# Pairing with a strand and covering a sheet on a velvet domain

An exposed β-sheet poses two chemical problems: its edge offers backbone groups that need hydrogen-bond partners, while its face mixes greasy side chains with polar and charged ones. Here that surface belongs to a velvet domain-containing protein from Daldinia.

The target sequence: MHTNSHRGARKRNSAMPSPGKASGVTFSLSPPARVRVGTGFRIRIRAPSNEDNGSMAIVRLVRVPSCRDNSSAGMLASSDLFQGNVVGNWQAETSQPASNGQQYDIMEFKSLTVNQPGSYYLRIQLYGAPAASGERSGFHVEHIRNLDSERFYVGT

The starting 88-residue minibinder: GIVAQVKNAEGTILSIEEDEKDPSKLRIFKEAGGVTVDLTDNASPEEQELVDDAAASKKSIEENPGDIKQHYKDLIDFSYKILKYLKQ

Modelled complex:
């Protein structure tokens, strides 16, 4: 329990999470394993349309330290080091294969660039749709979870 | 009542609410680390803009309740603006 409000599976008055379903959000287009400083790239995430995966996301750049400390979490990089279309919304996947009849949504982040050499990964911060707050015209938006990419290298 | 509330990835909450004594006025609160600060009387220009945007959003929804798709788009844009403020 790392937050004061955890464990939640206690008899809390909140509804259970989505019944019986785990999130299916994945990268359908990952960062390239190697990219040059200033060279644009894109990524794409994909999720089943019938899941509640929110409505919007922001992608952040996380720097992986070059030191040997394997326990170190990455640190969010300065915004000066990461540019592009970092905000996204879910859109229907228009050319879905008809595999299992499952429909999917995608979210694409285009023209991303990293302006400093190093090792990184991307963190997608997912946010819920604006939802009624119990008031007539009021709304609530909340961070749902993060999705982290594989590590990638930025070189000169 | 609450007009807008956004909780970011760090758990920081920005809330814009109707003033209890004068519902035509809005108050703005920021909660981080279990501490809530009422920013209203000392709001920065950016914070005051968020309050003004909340008031405009509320008025637009009340005056044009049938514009559901447009209101949804506007709320997403407003939520992003609040999230940008919270990341500073």
């Amino acid at each position: 329990m790392h937050t004061n409000s955890h464990r939640g599976a206690r008899k809390r008055n909140s509804a259970m999470p989505s019944p019986g379903k785990a999130s299916g959000v994945t990268f359908s287009l990952s960062p390239p394993a190697r990219v040059r400083v200033g060279t644009g790239f894109r990524i794409r995430i994909r999720a089943p349309s019938n899941e509640d995966n929110g409505s919007m996301a922001i992608v952040r750049l996380v720097r992986v330290p070059s030191c040997r400390d394997n326990s170190s979490a990455g640190m969010l990089a300065s915004s000066d080091l990461f540019q592009g279309n970092v905000v996204g919304n879910w859109q229907a996947e228009t050319s879905q294969p008809a595999s299992n009849g499952q429909q999917y949504d995608i979210m694409e982040f285009k023209s991303l660039t990293v302006n400093q050499p190093g090792s990184y990964y991307l963190r997608i911060q997912l946010y819920g749709a604006p939802a009624a707050s119990g008031e007539r015209s009021g709304f609530h938006v909340e961070h749902i979870r993060n999705l982290d990419s594989e590590r990638f290298y930025v070189g000169t | 009542g609450i007009v807008a509330q956004v909780k970011n990835a760090e758990g920081t909450i920005l809330s814009i609410e109707e003033d209890e004594k004068d519902p035509s006025k809005l108050r703005i609160f920021k909660e981080a680390g279990g501490v809530t600060v009422d920013l209203t009387d000392n709001a920065s220009p950016e914070e005051q803009e968020l309050v003004d945007d909340a008031a405009a959003s509320k008025k637009s929804i009340e005056e044009n309740p049938g514009d559901i798709k447009q209101h949804y788009k506007d709320l997403i844009d407003f939520s992003y603006k609040i999230l940008k403020y919270l990341k500073q």

The binder's strand 1 pairs with target F139 through H143, and its helix 2 lies across target M56, I58 and V87. Each mutant is built on, and compared with, the best design so far, called the incumbent. All structures and binding effects here are computer predictions, not laboratory measurements.

## The strand edge and the helix face

What do K7T in strand 1 and A9L in the following loop do? Together they are predicted to destabilize the complex severely. In the incumbent, K7 pairs with the target backbone and forms a salt bridge with target E142, while A9 rests on target H143. The mutant cannot be placed reliably, so lost charge and added bulk are both only suspects.

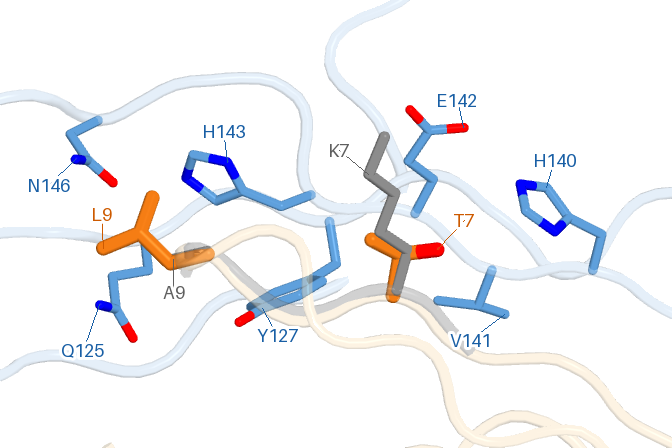
K7T and A9L laid onto the earlier pose, with old side chains gray, new ones orange and target residues, including Y127, E142 and H143, blue. These views use one predicted model apiece and draw its polar contacts as dashes; the description keeps to bonds found in a majority of the models.

How about K58L in helix 1 with Y80W in helix 2? Strong destabilization is predicted. Position 58 only grazes the target either way. W80 keeps the tyrosine's contacts with target I58 and V87 and adds V86, but binder A4 and F78 lose target F139. The larger ring may shift how the binder sits.

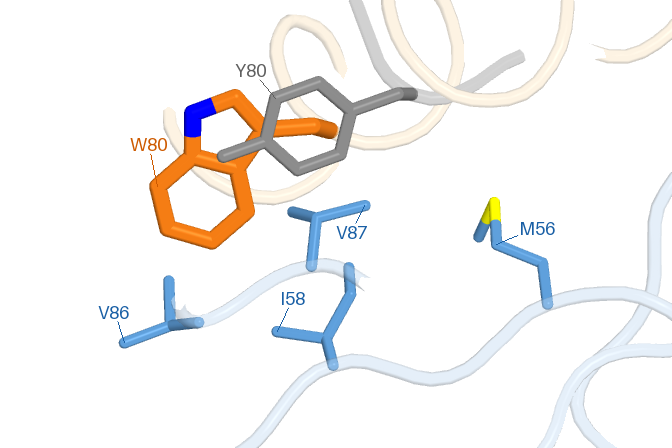
Y80W beside target M56, I58, V86 and V87.

Does K58S with I76L in helix 2 make a difference? Predicted stability is essentially unchanged, so the incumbent stays. S58 gains a hydrogen bond to target S137, and the leucine keeps target M56 while adding P130. Extra contacts need not bring extra stability.

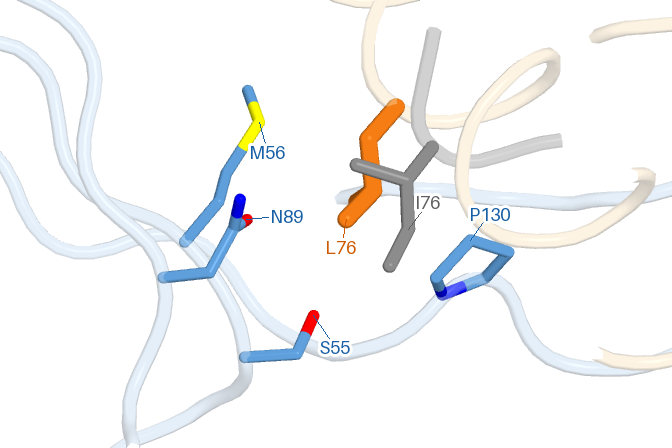
I76L near target M56, N89 and P130.

What comes of adding aromatic rings through I2Y, near the N-terminus, and L83F in helix 2? The pair is predicted to destabilize the complex. Y2 settles against target S137 and G138, where isoleucine made only glancing contact, and F83 adds target V141 to leucine's I58 and Y127. These gains do not explain the decline.

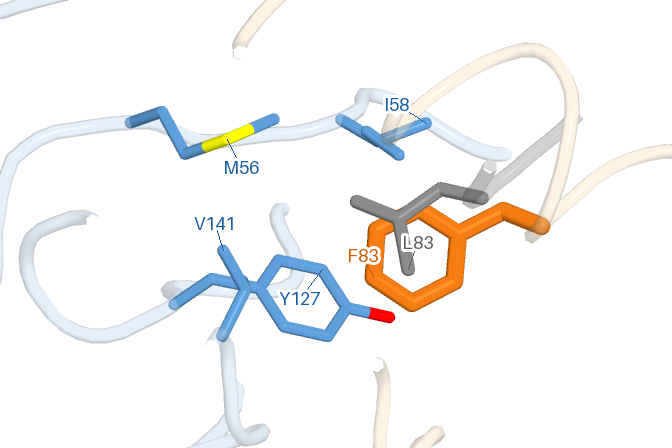
L83F among target M56, I58, Y127 and V141.

And S57L in helix 1 with Y80M? This mutant is predicted to stabilize the complex greatly, and both edits pass into the new incumbent. Neither residue at 57 touches the target consistently. M80 keeps target V87 and trades I58 for M56, G88 and N89. Elsewhere, binder E10 gains a salt bridge with target R60, and binder K87's charge no longer crowds that arginine. Flexible methionine may fit the sheet better than a rigid ring, though the two edits' effects are not separated here.

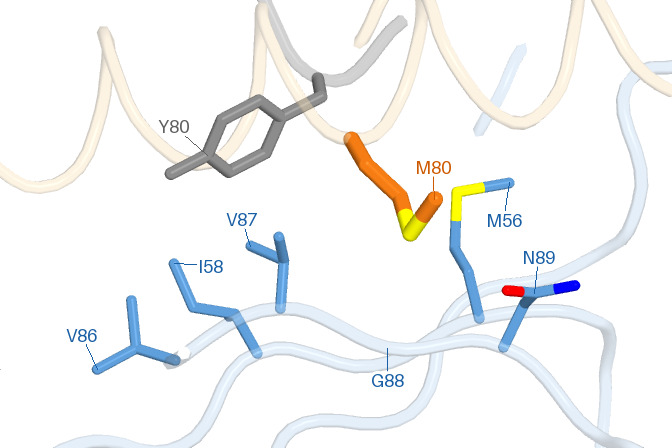
Y80M with target M56, I58 and V86 through N89.

## Around target F139 and Q125

What happens with A4K in strand 1 and L75A in helix 2? The prediction is a large destabilization. Both original residues lean on target F139, and L75 also touches target P130. The mutant has no dependable pose; crowding by lysine or loss of leucine's nonpolar cover could be responsible.

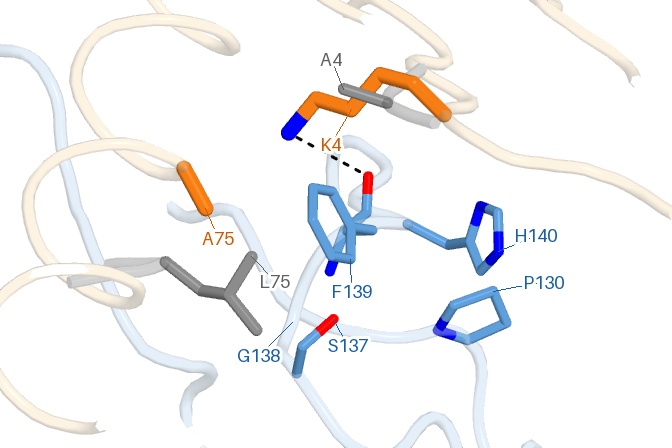
A4K and L75A around target P130, F139 and H140.

How do N8H and A9Y fare where strand 1 ends? They are predicted to destabilize the complex sharply. N8 lies against target Y127, which H8 merely brushes. Y9 retains alanine's contacts with target Q125, Y127 and H143 and adds N146, but binder Q5 and E10 lose hydrogen bonds. Accommodating the ring may disturb its neighbours.

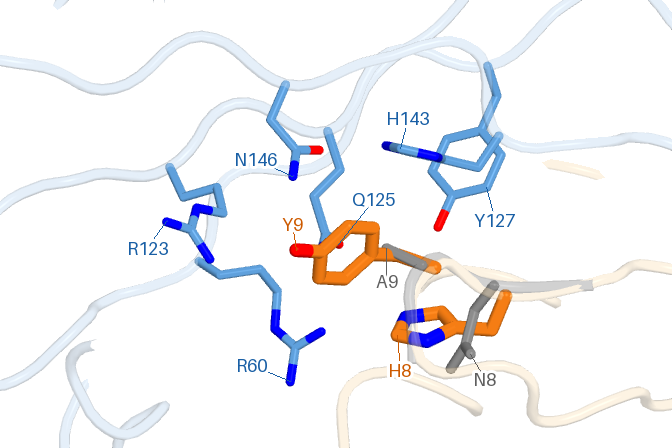
N8H and A9Y near target Q125, Y127, H143 and N146.

What does F78L do in helix 2? It leaves predicted stability about level and is not kept. Leucine meets target F139 as phenylalanine does, suggesting that this contact needs no aromatic ring on the binder's side.

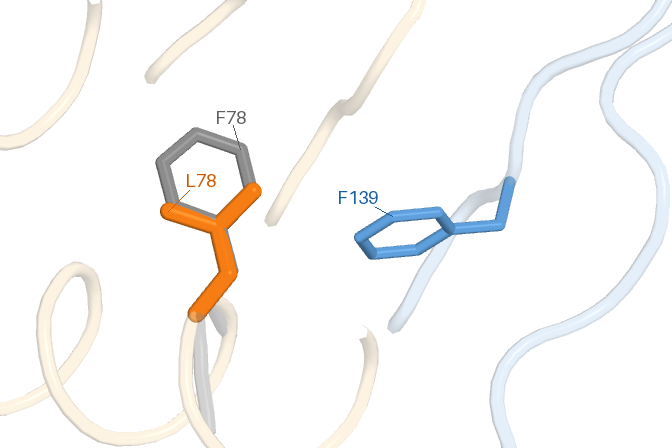
F78L beside target F139.

What if E10I makes the loop more hydrophobic? The edit is predicted to destabilize the complex. Glutamate forms a salt bridge with target R60, hydrogen-bonds to target Q125 and touches target L76. Isoleucine holds no lasting contact, probably because this largely polar patch suits a carboxylate better.

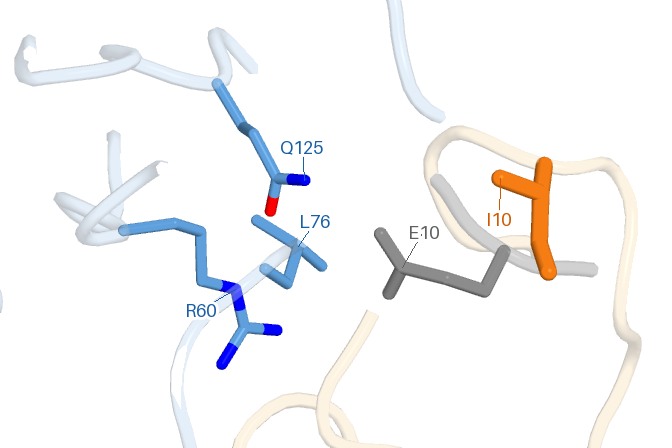
E10I with target R60, L76 and Q125.

## The sheet face and its borders

Does M80N change the picture? It is predicted to destabilize the complex heavily. Asparagine still meets target M56 and V87 but loses G88 and N89. This lone edit shows that position 80 matters, plausibly through methionine's nonpolar reach.

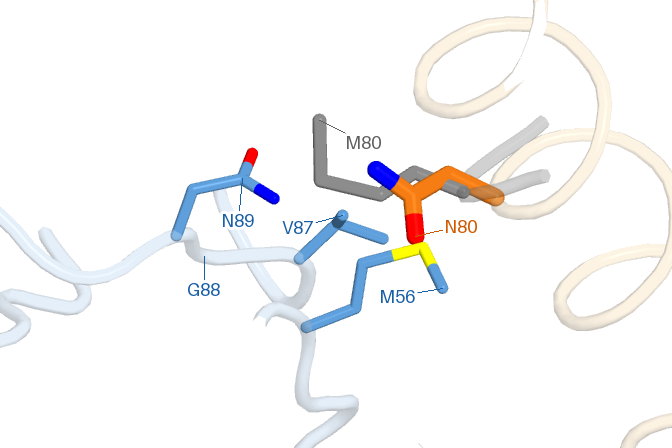
M80N against target M56, V87, G88 and N89.

What about Q5Y in strand 1 together with M80T? A large loss of stability is predicted. Y5 preserves the backbone pairing and gains contact with target E142, but gives up glutamine's hydrogen bond to target H140. T80 retains only target V87. That shrinking footprint echoes M80N, although Q5Y may contribute.

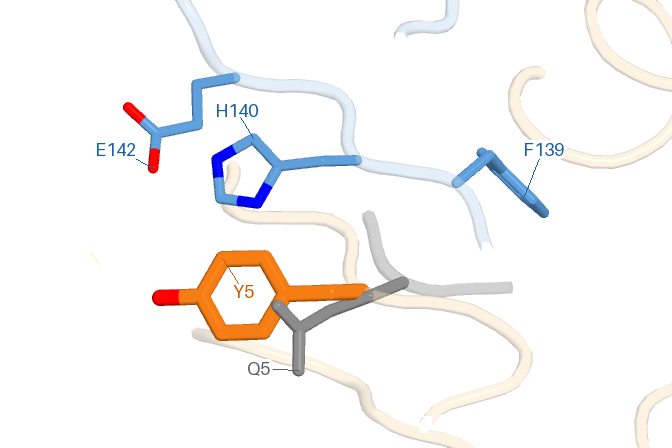
Q5Y alongside target F139, H140 and E142.

Where do E18R in strand 2 and K84S in helix 2 lead? They are predicted to leave the complex about as stable, and neither is kept. The charge reversal swaps a salt bridge with target R136 for one with target E135, perhaps an even trade. K84 rests on target V86, whereas serine only skims target V87.

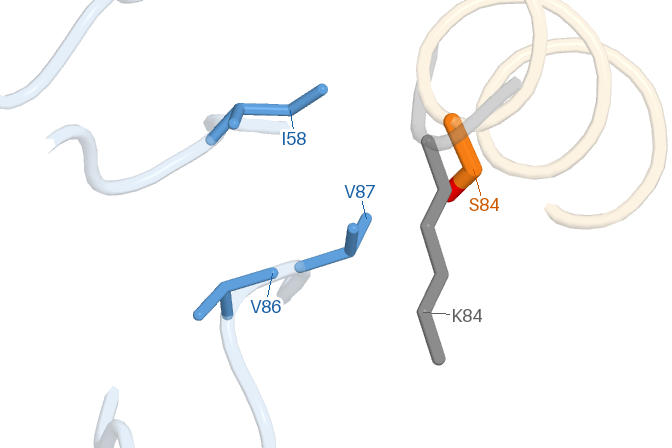
K84S near target I58, V86 and V87.

What does A9L do alone? It is predicted to destabilize the complex severely. Alanine nestles against target Q125 and H143 while its backbone hydrogen-bonds to target Y127; with leucine, no trustworthy pose emerges. Taken with the earlier leucine and tyrosine mutants, this suggests there is little room here.

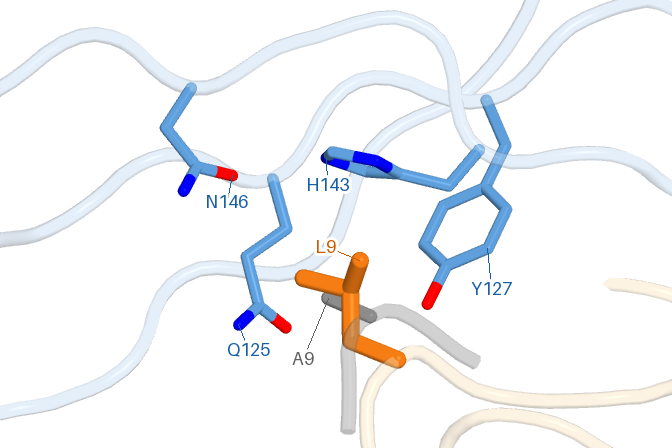
A9L with target Q125, Y127, H143 and N146.

## Helix 2, from target R60 to P130

How does the complex respond to K87A? The edit is predicted to stabilize it, and this mutant becomes the incumbent. Lysine touches target I58, R60 and V86, while alanine touches only R60. Removing a positive charge near that arginine may outweigh the lost packing.

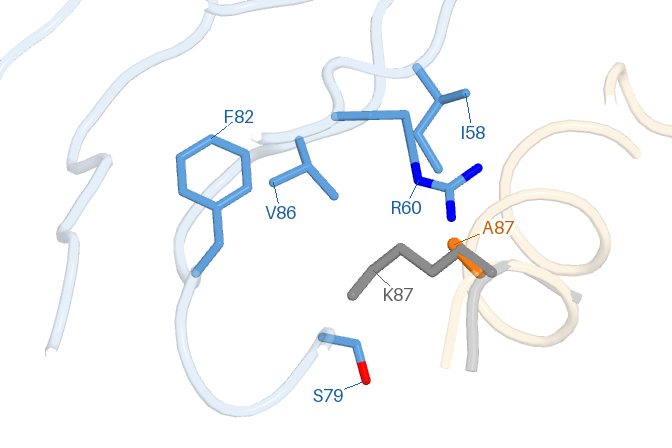
K87A beside target I58, R60 and V86.

What follows when N8H is paired with L75R? No appreciable change in stability is predicted, so the incumbent stands. Position 8 exchanges packing against target Y127 for a hydrogen bond to target R60. R75 covers target P130 and F139 as leucine does, presumably with its hydrocarbon stem.

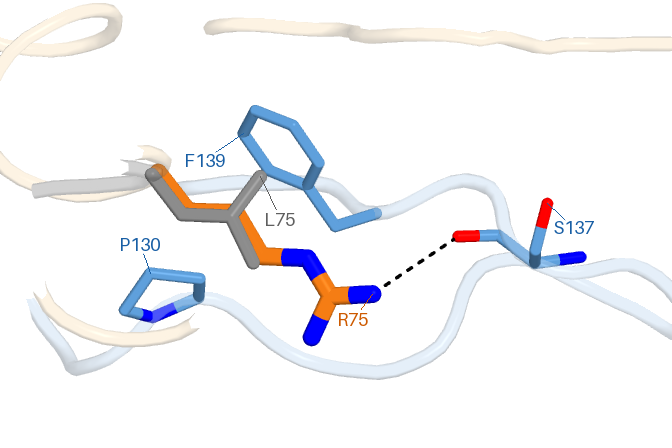
L75R near target P130, S137 and F139.

What is the effect of L83W? It is predicted to destabilize the complex greatly. Leucine sits against target M56 and Y127, while the tryptophan mutant finds no convincing placement. Since the mutant containing L83F also falls behind, aromatic bulk seems a poor fit.

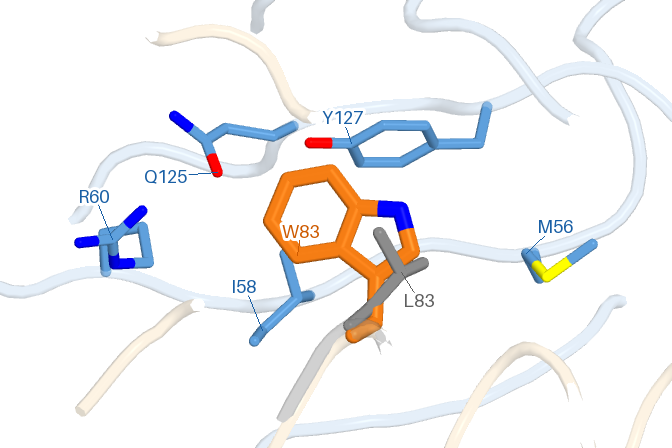
L83W laid onto the earlier pose among target M56, I58, R60 and Y127.

## The interface as a whole

The best design carries S57L, Y80M and K87A. Its interface is modelled with confidence, and its complex is predicted to be far more stable than the starting one.

Its sequence: GIVAQVKNAEGTILSIEEDEKDPSKLRIFKEAGGVTVDLTDNASPEEQELVDDAAALKKSIEENPGDIKQHYKDLIDFSMKILKYLAQ

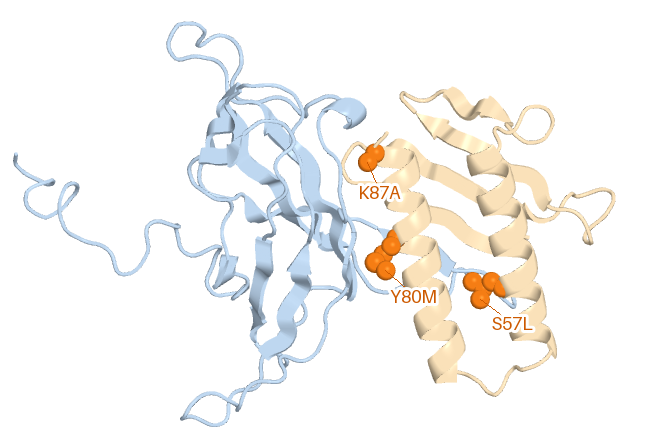
The final complex, with the target pale blue, the binder pale orange and side chains that differ from the start as orange spheres.

The predictions favor a binder whose V3, Q5 and K7 pair through their backbone with target F139 and V141. The following loop does best with a small alanine at 9 and a glutamate at 10 facing target R60 and Q125. Binder positions 4, 75 and 78 surround target F139, with some latitude: leucine serves at 78, and arginine is tolerated at 75 alongside N8H.

Along helix 2, the predictions favor flexible, nonpolar methionine at 80, leucine at 83 and a small, uncharged residue at 87. They argue against bulk at 9, a hydrophobic replacement at 10, A4K combined with L75A, aromatic rings at 80 or 83, and short polar side chains at 80.